Substitutions at the interface of a nanobody and a DUF6894 family protein

The starting design was a 124-residue nanobody that sat against a helical stretch of its target, a DUF6894 family protein from Methylobacterium, using both its framework and its CDR loops.

Target sequence: MPLYFFNVHDNGPAAWDDIGSNLTCREDIESHAMRLIIAARSRHKTHGQIGVTTTVLVQYEDGGIALTAIDRPGRDVLFVWSADRQ

Starting nanobody: QVQLQESGGGLVQAGGSLRLSCTVSGRIPSDDAMGWFRQAAGKGREFVAAMLWGDGDTYHTDSVKGRFTISKDSAKNTMYLQMNSLKPEDTAVYYCAHLKFEQDGNRFGLRTNWGQGTQVTVSS

Computed backbone of the complex, before any changes:
């Protein structure tokens, strides 16, 4: 079962995932990234931050990128999958 | 810890409607979010819709836009998902969730509190 790390980048210091998550399908990976994006939106609104882009960089243990999830204000979340590893 | 209870699931024919409810026991902070997720048999848990609890801003996944509407009644401490124009591919267990993103320096945690789920079955 692959181990994925969900690192969150917005207008502040990066939020690094030191724990990781064992996930097996793209739906679960995208759902996890979406939950982080929604939580970040709530925090931005509470702190009066507008126009903030949030990127969730989903990485393997070795740092290789599996998924980039981008939340830009006024646009749908964009999911960009890297090529499968094998 | 808040407790979440879903209700309103059931069997419905394609083209029909259902309204799901999520009753919250306890207080949801205004800077948190609530959401609906669904899991079809043999599949992962998919994002459906979410609402920022303080502002009431809502988000819906593309496949349900125009058909599903998330809402709340703050007096009843209840979140809803109105599901219209239901399709067989909407068949799933639907979960309500409380979403919290916590950051401590460069380390973060995602805390998700899930309800027990309610089955929605859409027959053709």
């Amino acid at each position: 079962m692959p181990l994925y790390f969900f690192n969150v980048h917005d207008n502040g210091p990066a939020a690094w995932d030191d724990i990781g998550s064992n996930l097996t399908c793209r739906e679960d990976i995208e759902s996890h990234a979406m939950r982080l994006i929604i939580a970040a939106r709530s925090r931005h609104k509470t702190h009066g931050q507008i126009g903030v882009t949030t990127t969730v960089l989903v990485q393997y243990e070795d740092g290789g990128i599996a998924l980039t999830a981008i939340d830009r204000p006024g646009r749908d979340v964009l999911f960009v999958w890297s090529a499968d590893r094998q | 810890q808040v407790q979440l209870q879903e209700s309103g699931g059931g069997l419905v024919q394609a083209g029909g409607s259902l309204r799901l409810s999520c009753t919250v026991s306890g207080r949801i902070p205004s800077d948190d979010a609530m959401g609906w997720f669904r899991q079809a048999a043999g599949k992962g848990r998919e994002f459906v819709a979410a609402m920022l609890w303080g502002d009431g801003d809502t988000y819906h996944t593309d496949s349900v836009k125009g058909r599903f509407t998330i809402s709340k009644d703050s007096a009843k401490n209840t979140m809803y998902l109105q599901m219209n124009s239901l399709k067989p591919e909407d068949t799933a267990v639907y979960y309500c969730a409380h979403l919290k993103f916590e950051q401590d320096g460069n380390r973060f945690g995602l805390r998700t509190n899930w309800g027990q789920g309610t089955q929605v079955t859409v027959s053709s």

Numbering is sequential along each chain, and residues belong to the nanobody unless assigned to the target. All structures and binding effects here were computed and would need confirmation by experiment.

At the centre, F37, L99, L110 and W114 surrounded target R35, while F47, A50 and L99 met target I38. In CDR2, D55 and D57 formed salt bridges with target K45. CDR3 also reached a target loop, where N106 made a backbone hydrogen bond with target W16. Each step modified the best design so far, called the incumbent.

The first step combined F101Y and N106D, and the variant was predicted to keep about the same affinity. Residue 101 shifted from target A39 to target R43, while residue 106 lost its backbone bond to target W16. A gain may have offset a loss, but the two were not separated. The starting design remained the incumbent.

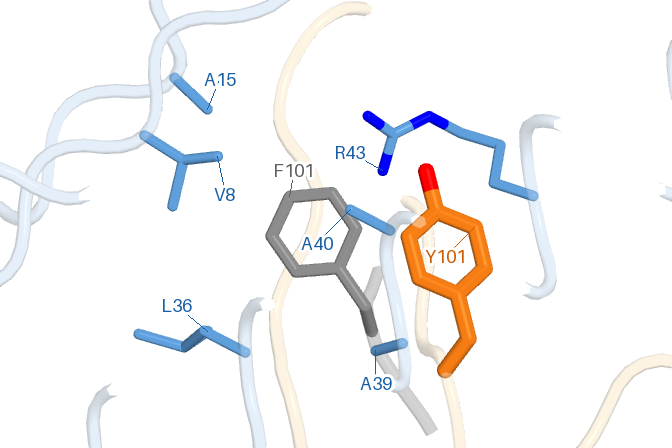
F101Y near target A39 and R43, with the old side chain gray, the new one orange and target residues blue. Throughout, dashed lines are the polar contacts of just the one model drawn; only those that persist from model to model count as bonds in the text.

Benchmarked against the incumbent, the A50T and D55Q variant ranked far lower for predicted binding. A50 had rested on target I38, and D55 had paired with target K45. The variant could not be placed reliably, so crowding at 50 and loss of charge at 55 were only possible explanations.

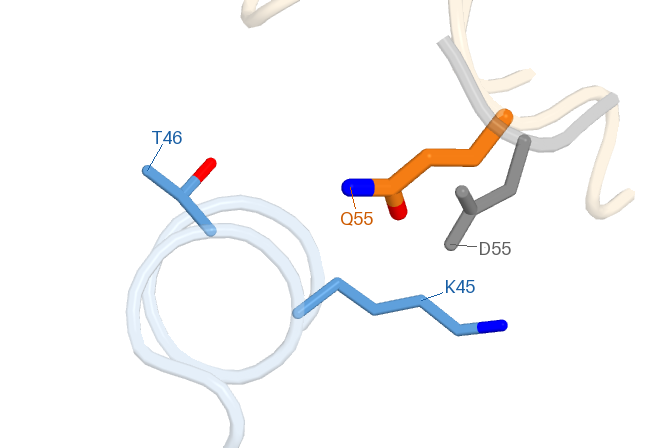
D55Q beside target K45 and T46.

After Q103R and G109R, computed affinity improved. Q103 had grazed target R43, and R103 now put a like charge near it. G109 had lacked a stable contact, whereas R109 lightly touched target D18 and I19. A positive charge near that aspartate may have helped, though neither substitution was tested alone. Both were carried forward.

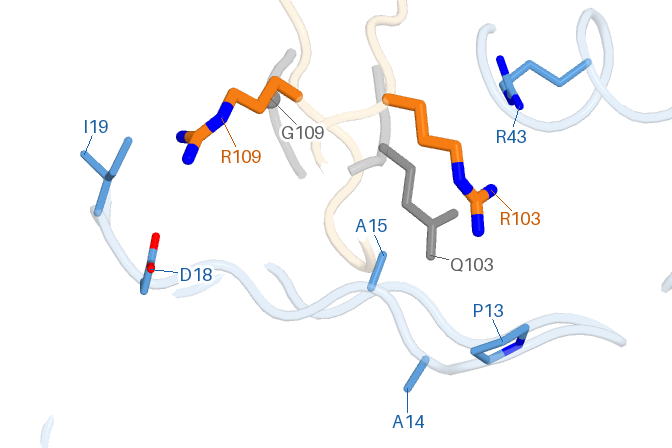
Q103R and G109R with target P13, D18, I19 and R43.

Modelling suggested that D57W with R103Y greatly hindered recognition of the target. The pair removed a carboxylate that bridged to target K45, along with the like charge near target R43. No dependable pose emerged, but losing the attraction seemed likelier to hurt than losing the repulsion.

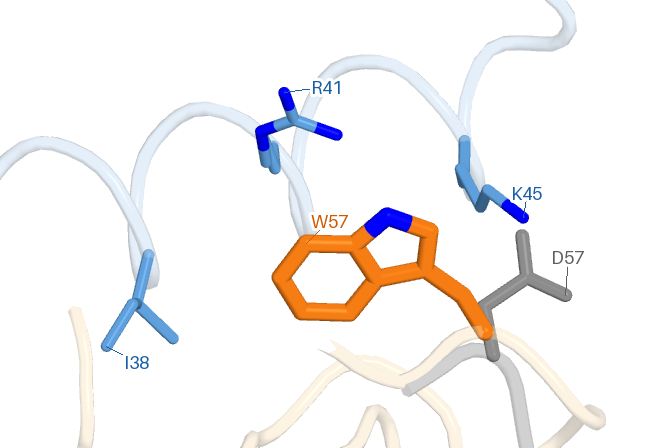
D57W near target I38, R41 and K45.

The L99W variant was predicted to lose much of the incumbent's affinity. Leucine had lain against target R35 and I38. With the larger tryptophan in this background, the pose was too uncertain for contacts to explain the loss, and the incumbent stood.

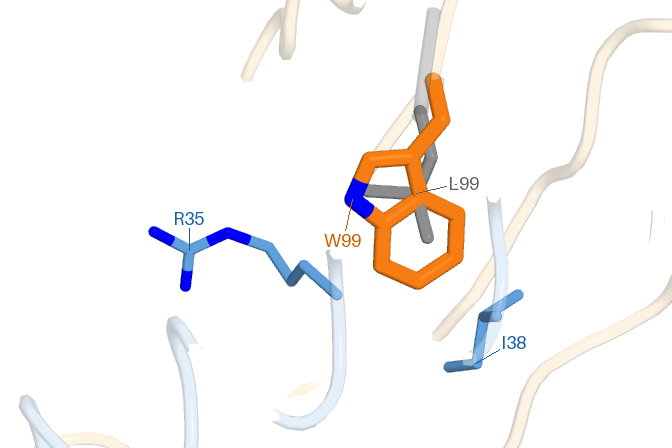
L99W laid onto the earlier design's pose, beside target R35 and I38.

Compared with the incumbent, L52V ranked lower for modelled binding. Leucine in the incumbent reached target R41, S42 and K45, but valine met only the serine. The shorter side chain probably could not reach the aliphatic stems of the two basic residues.

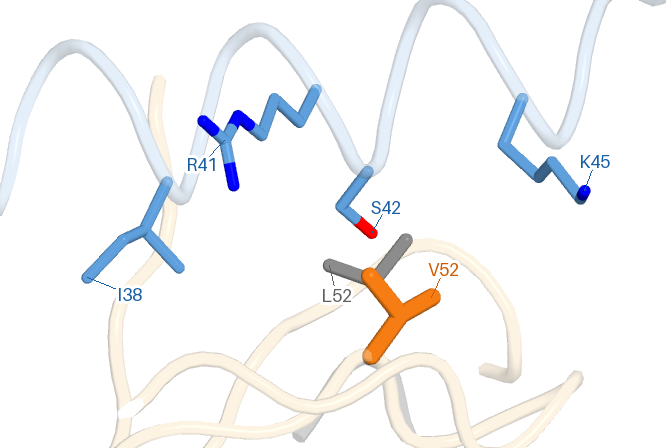
L52V among target R41, S42 and K45.

Expected affinity after L52I and L110D was about unchanged. Isoleucine also met only target S42. Residue 110 exchanged packing against target R35 and L36 for a salt bridge with that arginine, which F101 now touched too. The new ion pair may have compensated for reduced packing at 52. Neither substitution was kept.

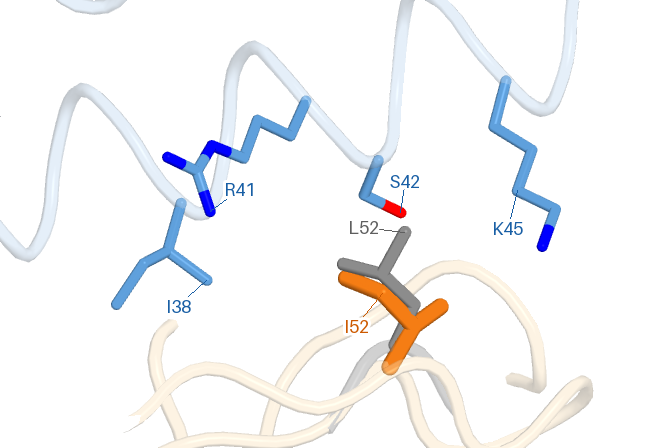
L52I among target R41, S42 and K45.

The model indicated that F108Y enhanced recognition. Phenylalanine in the incumbent had contacted only target A15. Tyrosine hydrogen-bonded to the backbone of target F6 and nestled against target F6, A15, W16, D17 and L36. Its hydroxyl plausibly anchored the ring where strand, loop and helix met. Elsewhere, S30 gained a backbone hydrogen bond with target T46, and F101 reached target V8. This variant became the incumbent.

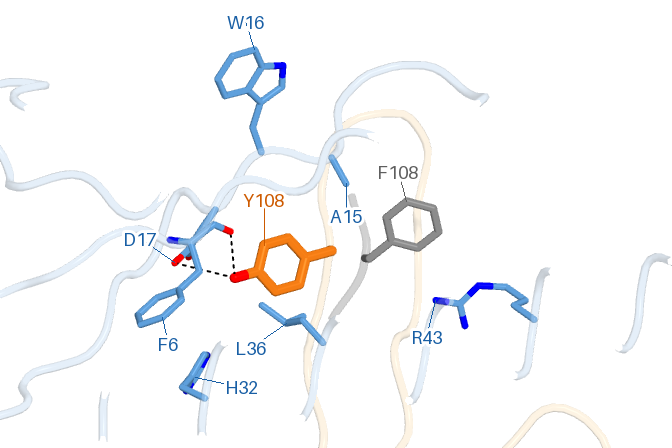
F108Y among target F6, A15, W16, D17 and L36.

The S30Y and Y108R variant was expected to lose affinity heavily. It altered the residue bonded to target T46 and put a flexible cation in place of the ring lying against target W16 and L36. That largely nonpolar site probably suited arginine poorly, although no reliable structure was obtained and S30Y may have contributed.

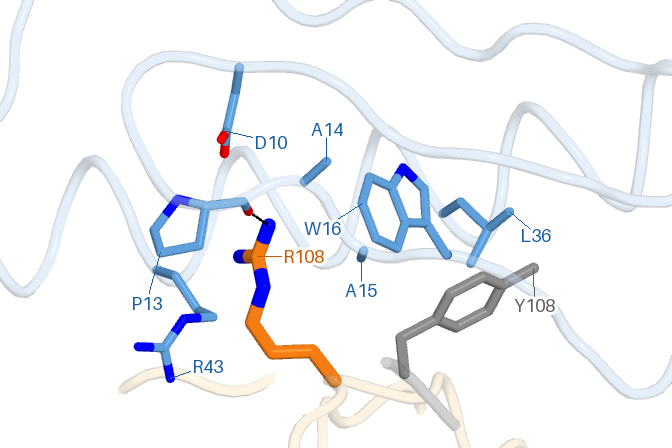
Y108R near target A15, W16, L36 and R43.

Set against the incumbent, D32H ranked about equally for predicted binding and was not retained. A backbone hydrogen bond with target S42 gave way to a glancing contact. The links from S30 to target T46 and from F101 to target V8 also disappeared, suggesting that these contacts were dispensable.

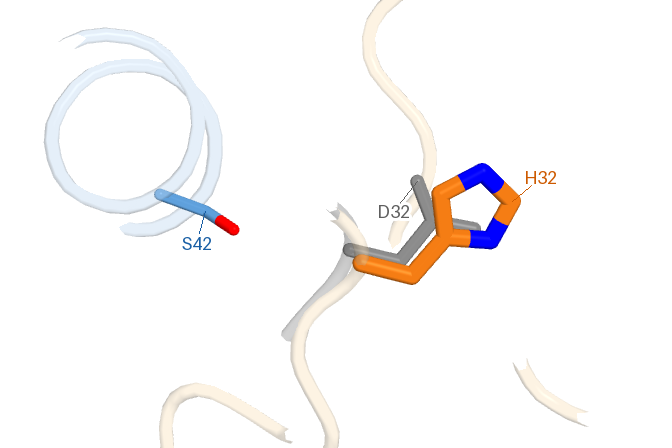
D32H beside target S42.

After D32Y and Y108F, computed affinity fell. Y32 preserved the backbone bond with target S42. F108 still lay against target A15, W16 and L36 but could not hydrogen-bond to target F6, and F101 lost contact with target V8 and L36. Together with the earlier F108Y result, this pointed to the missing hydroxyl, without excluding a cost from D32Y.

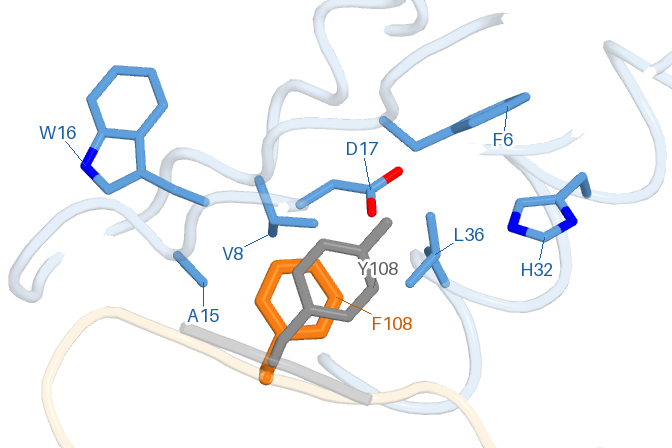
Y108F among target F6, A15, W16 and L36.

Modelling suggested that L110Y strongly hindered recognition. Leucine had covered target H32, R35 and L36, whereas tyrosine settled among target V8, A15, L36, A39 and A40. In the framework, K43 lost contact with target E27, and K65 lost its salt bridge with target D76. The ring apparently fitted the leucine site poorly and disturbed the nanobody's seating.

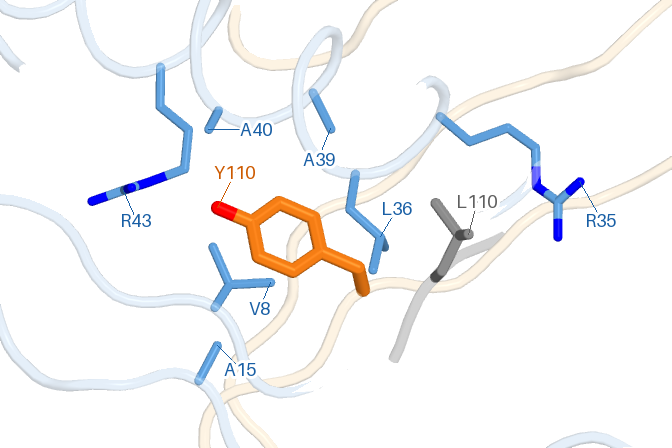
L110Y near target V8, A15, R35, L36 and A39.

The Y108G and L110Y variant was predicted to suffer a large loss of affinity. Glycine removed the side chain that bonded to target F6, while tyrosine again replaced the leucine on the target helix. No trustworthy pose was available, but freeing space at 108 evidently did not rescue Y110.

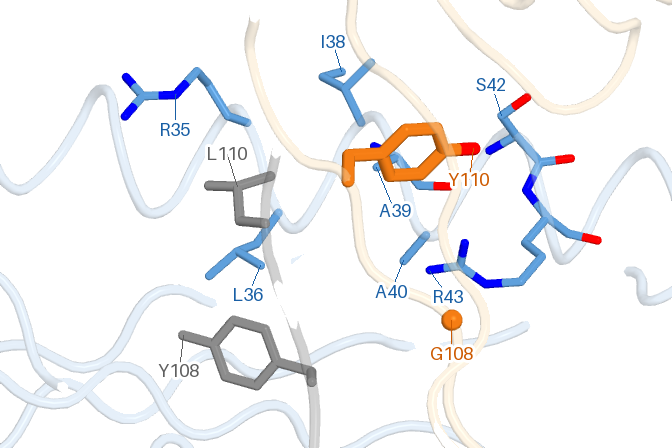
Y108G and L110Y laid onto the earlier design's pose, near target R35, L36, A39 and R43.

Benchmarked against the incumbent, A50F with R103F ranked far lower for computed binding. A50 had adjoined target I38, and R103 by now hydrogen-bonded to the backbone of target P13. The pose was unresolved. Both variants that enlarged residue 50 had fared badly, suggesting limited room, though each carried a second substitution.

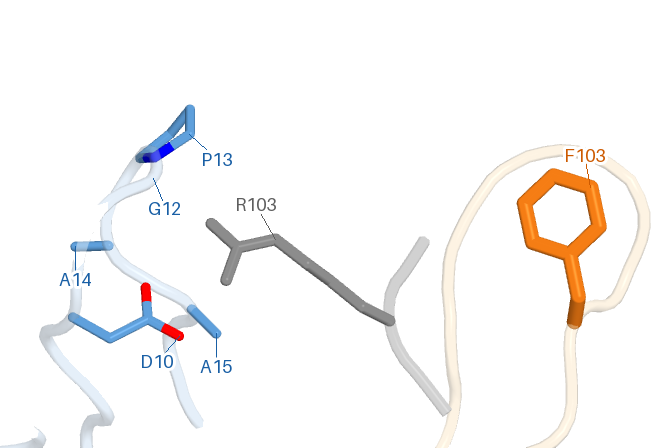
R103F laid onto the earlier design's pose, near target P13, A14 and A15.

Predicted affinity after D57W alone was sharply reduced. Tryptophan lay against target R41 and K45, but the salt bridge to that lysine was gone. New contacts from Y59 to target M34 and V77 did not compensate. This basic patch appeared to prefer a complementary charge over a broad aromatic surface.

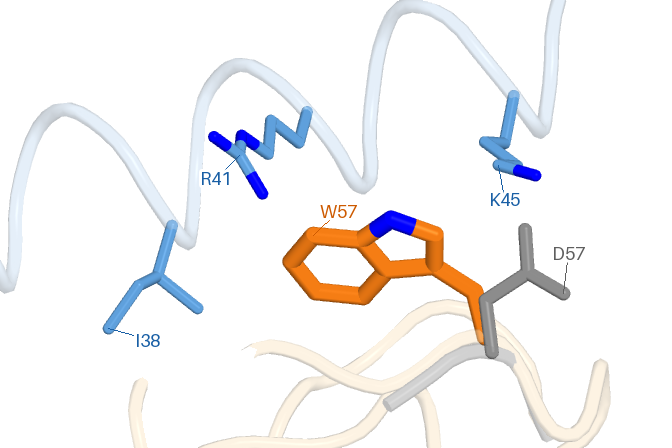
D57W beside target I38, R41 and K45.

The model indicated that L99W with F101Y greatly enhanced recognition, and both were carried forward. W99 kept leucine's packing against target R35 and I38 and added a hydrogen bond to that arginine's backbone, as an indole NH can. Y101 retained target L36 and A39, left target V8, and packed against target R43 in place of a backbone hydrogen bond. Framework F37 and F47 gained contacts with target S31, while CDR1 lost some of its own.

L99W had been very unfavorable alone, and F101Y neutral alongside N106D, but both of those steps preceded F108Y. The tryptophan may therefore have needed Y101, Y108 or both.

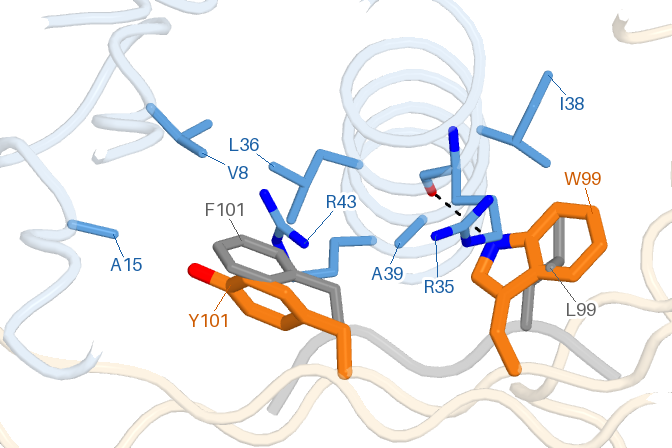
L99W and F101Y with target R35, L36, I38, A39 and R43.

The Y101W variant was expected to lose a great deal of affinity. Tryptophan gave up target R43 and added target V8, A15 and A40. Meanwhile, R103 lost its bond to the backbone of target A14, and R109 lost its salt bridge with target D18. The larger ring probably gained its packing by displacing other parts of CDR3.

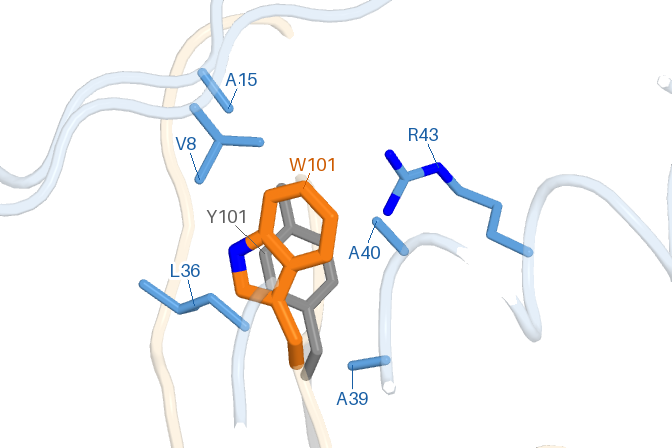
Y101W among target V8, A15, L36, A39 and R43.

The best design overall carried L99W, F101Y, Q103R, F108Y and G109R. It ranked far above the start for predicted binding, and its interface was modelled with confidence.

Final nanobody: QVQLQESGGGLVQAGGSLRLSCTVSGRIPSDDAMGWFRQAAGKGREFVAAMLWGDGDTYHTDSVKGRFTISKDSAKNTMYLQMNSLKPEDTAVYYCAHWKYERDGNRYRLRTNWGQGTQVTVSS

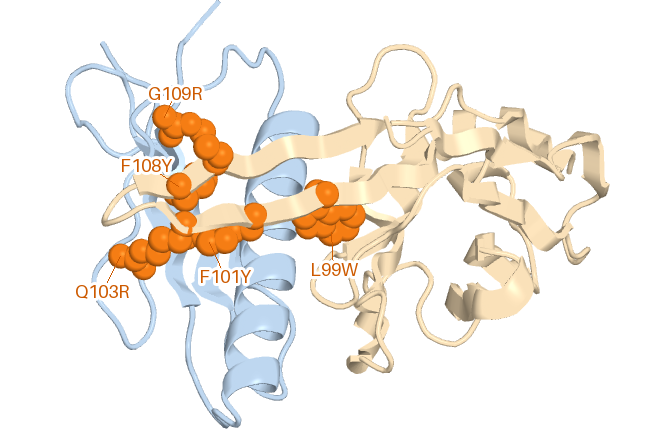
The final complex, with the target pale blue, the nanobody pale orange and side chains that differ from the start as orange spheres.

Against this target, the predictions favored a CDR3 that held both the helix and the neighbouring loop. Tyrosine suited 108, combining packing with a hydrogen bond to the backbone of target F6. Tryptophan at 99 did likewise at target R35, but was favored only alongside Y101 and Y108. Arginines at 103 and 109, introduced together, ultimately engaged the target's loop backbone and target D18. Outside CDR3, the preferred design kept aspartate at 57 opposite target K45, leucine at 52, a small residue at 50, and framework aromatics around target M34 and R35.

The predictions disfavored valine at 52, tryptophan at 57 or 101, tyrosine at 110, and every variant that replaced Y108. Larger rings appeared to help where they added a hydrogen bond and suited their neighbours, and to hurt where their packing came at the cost of a salt bridge.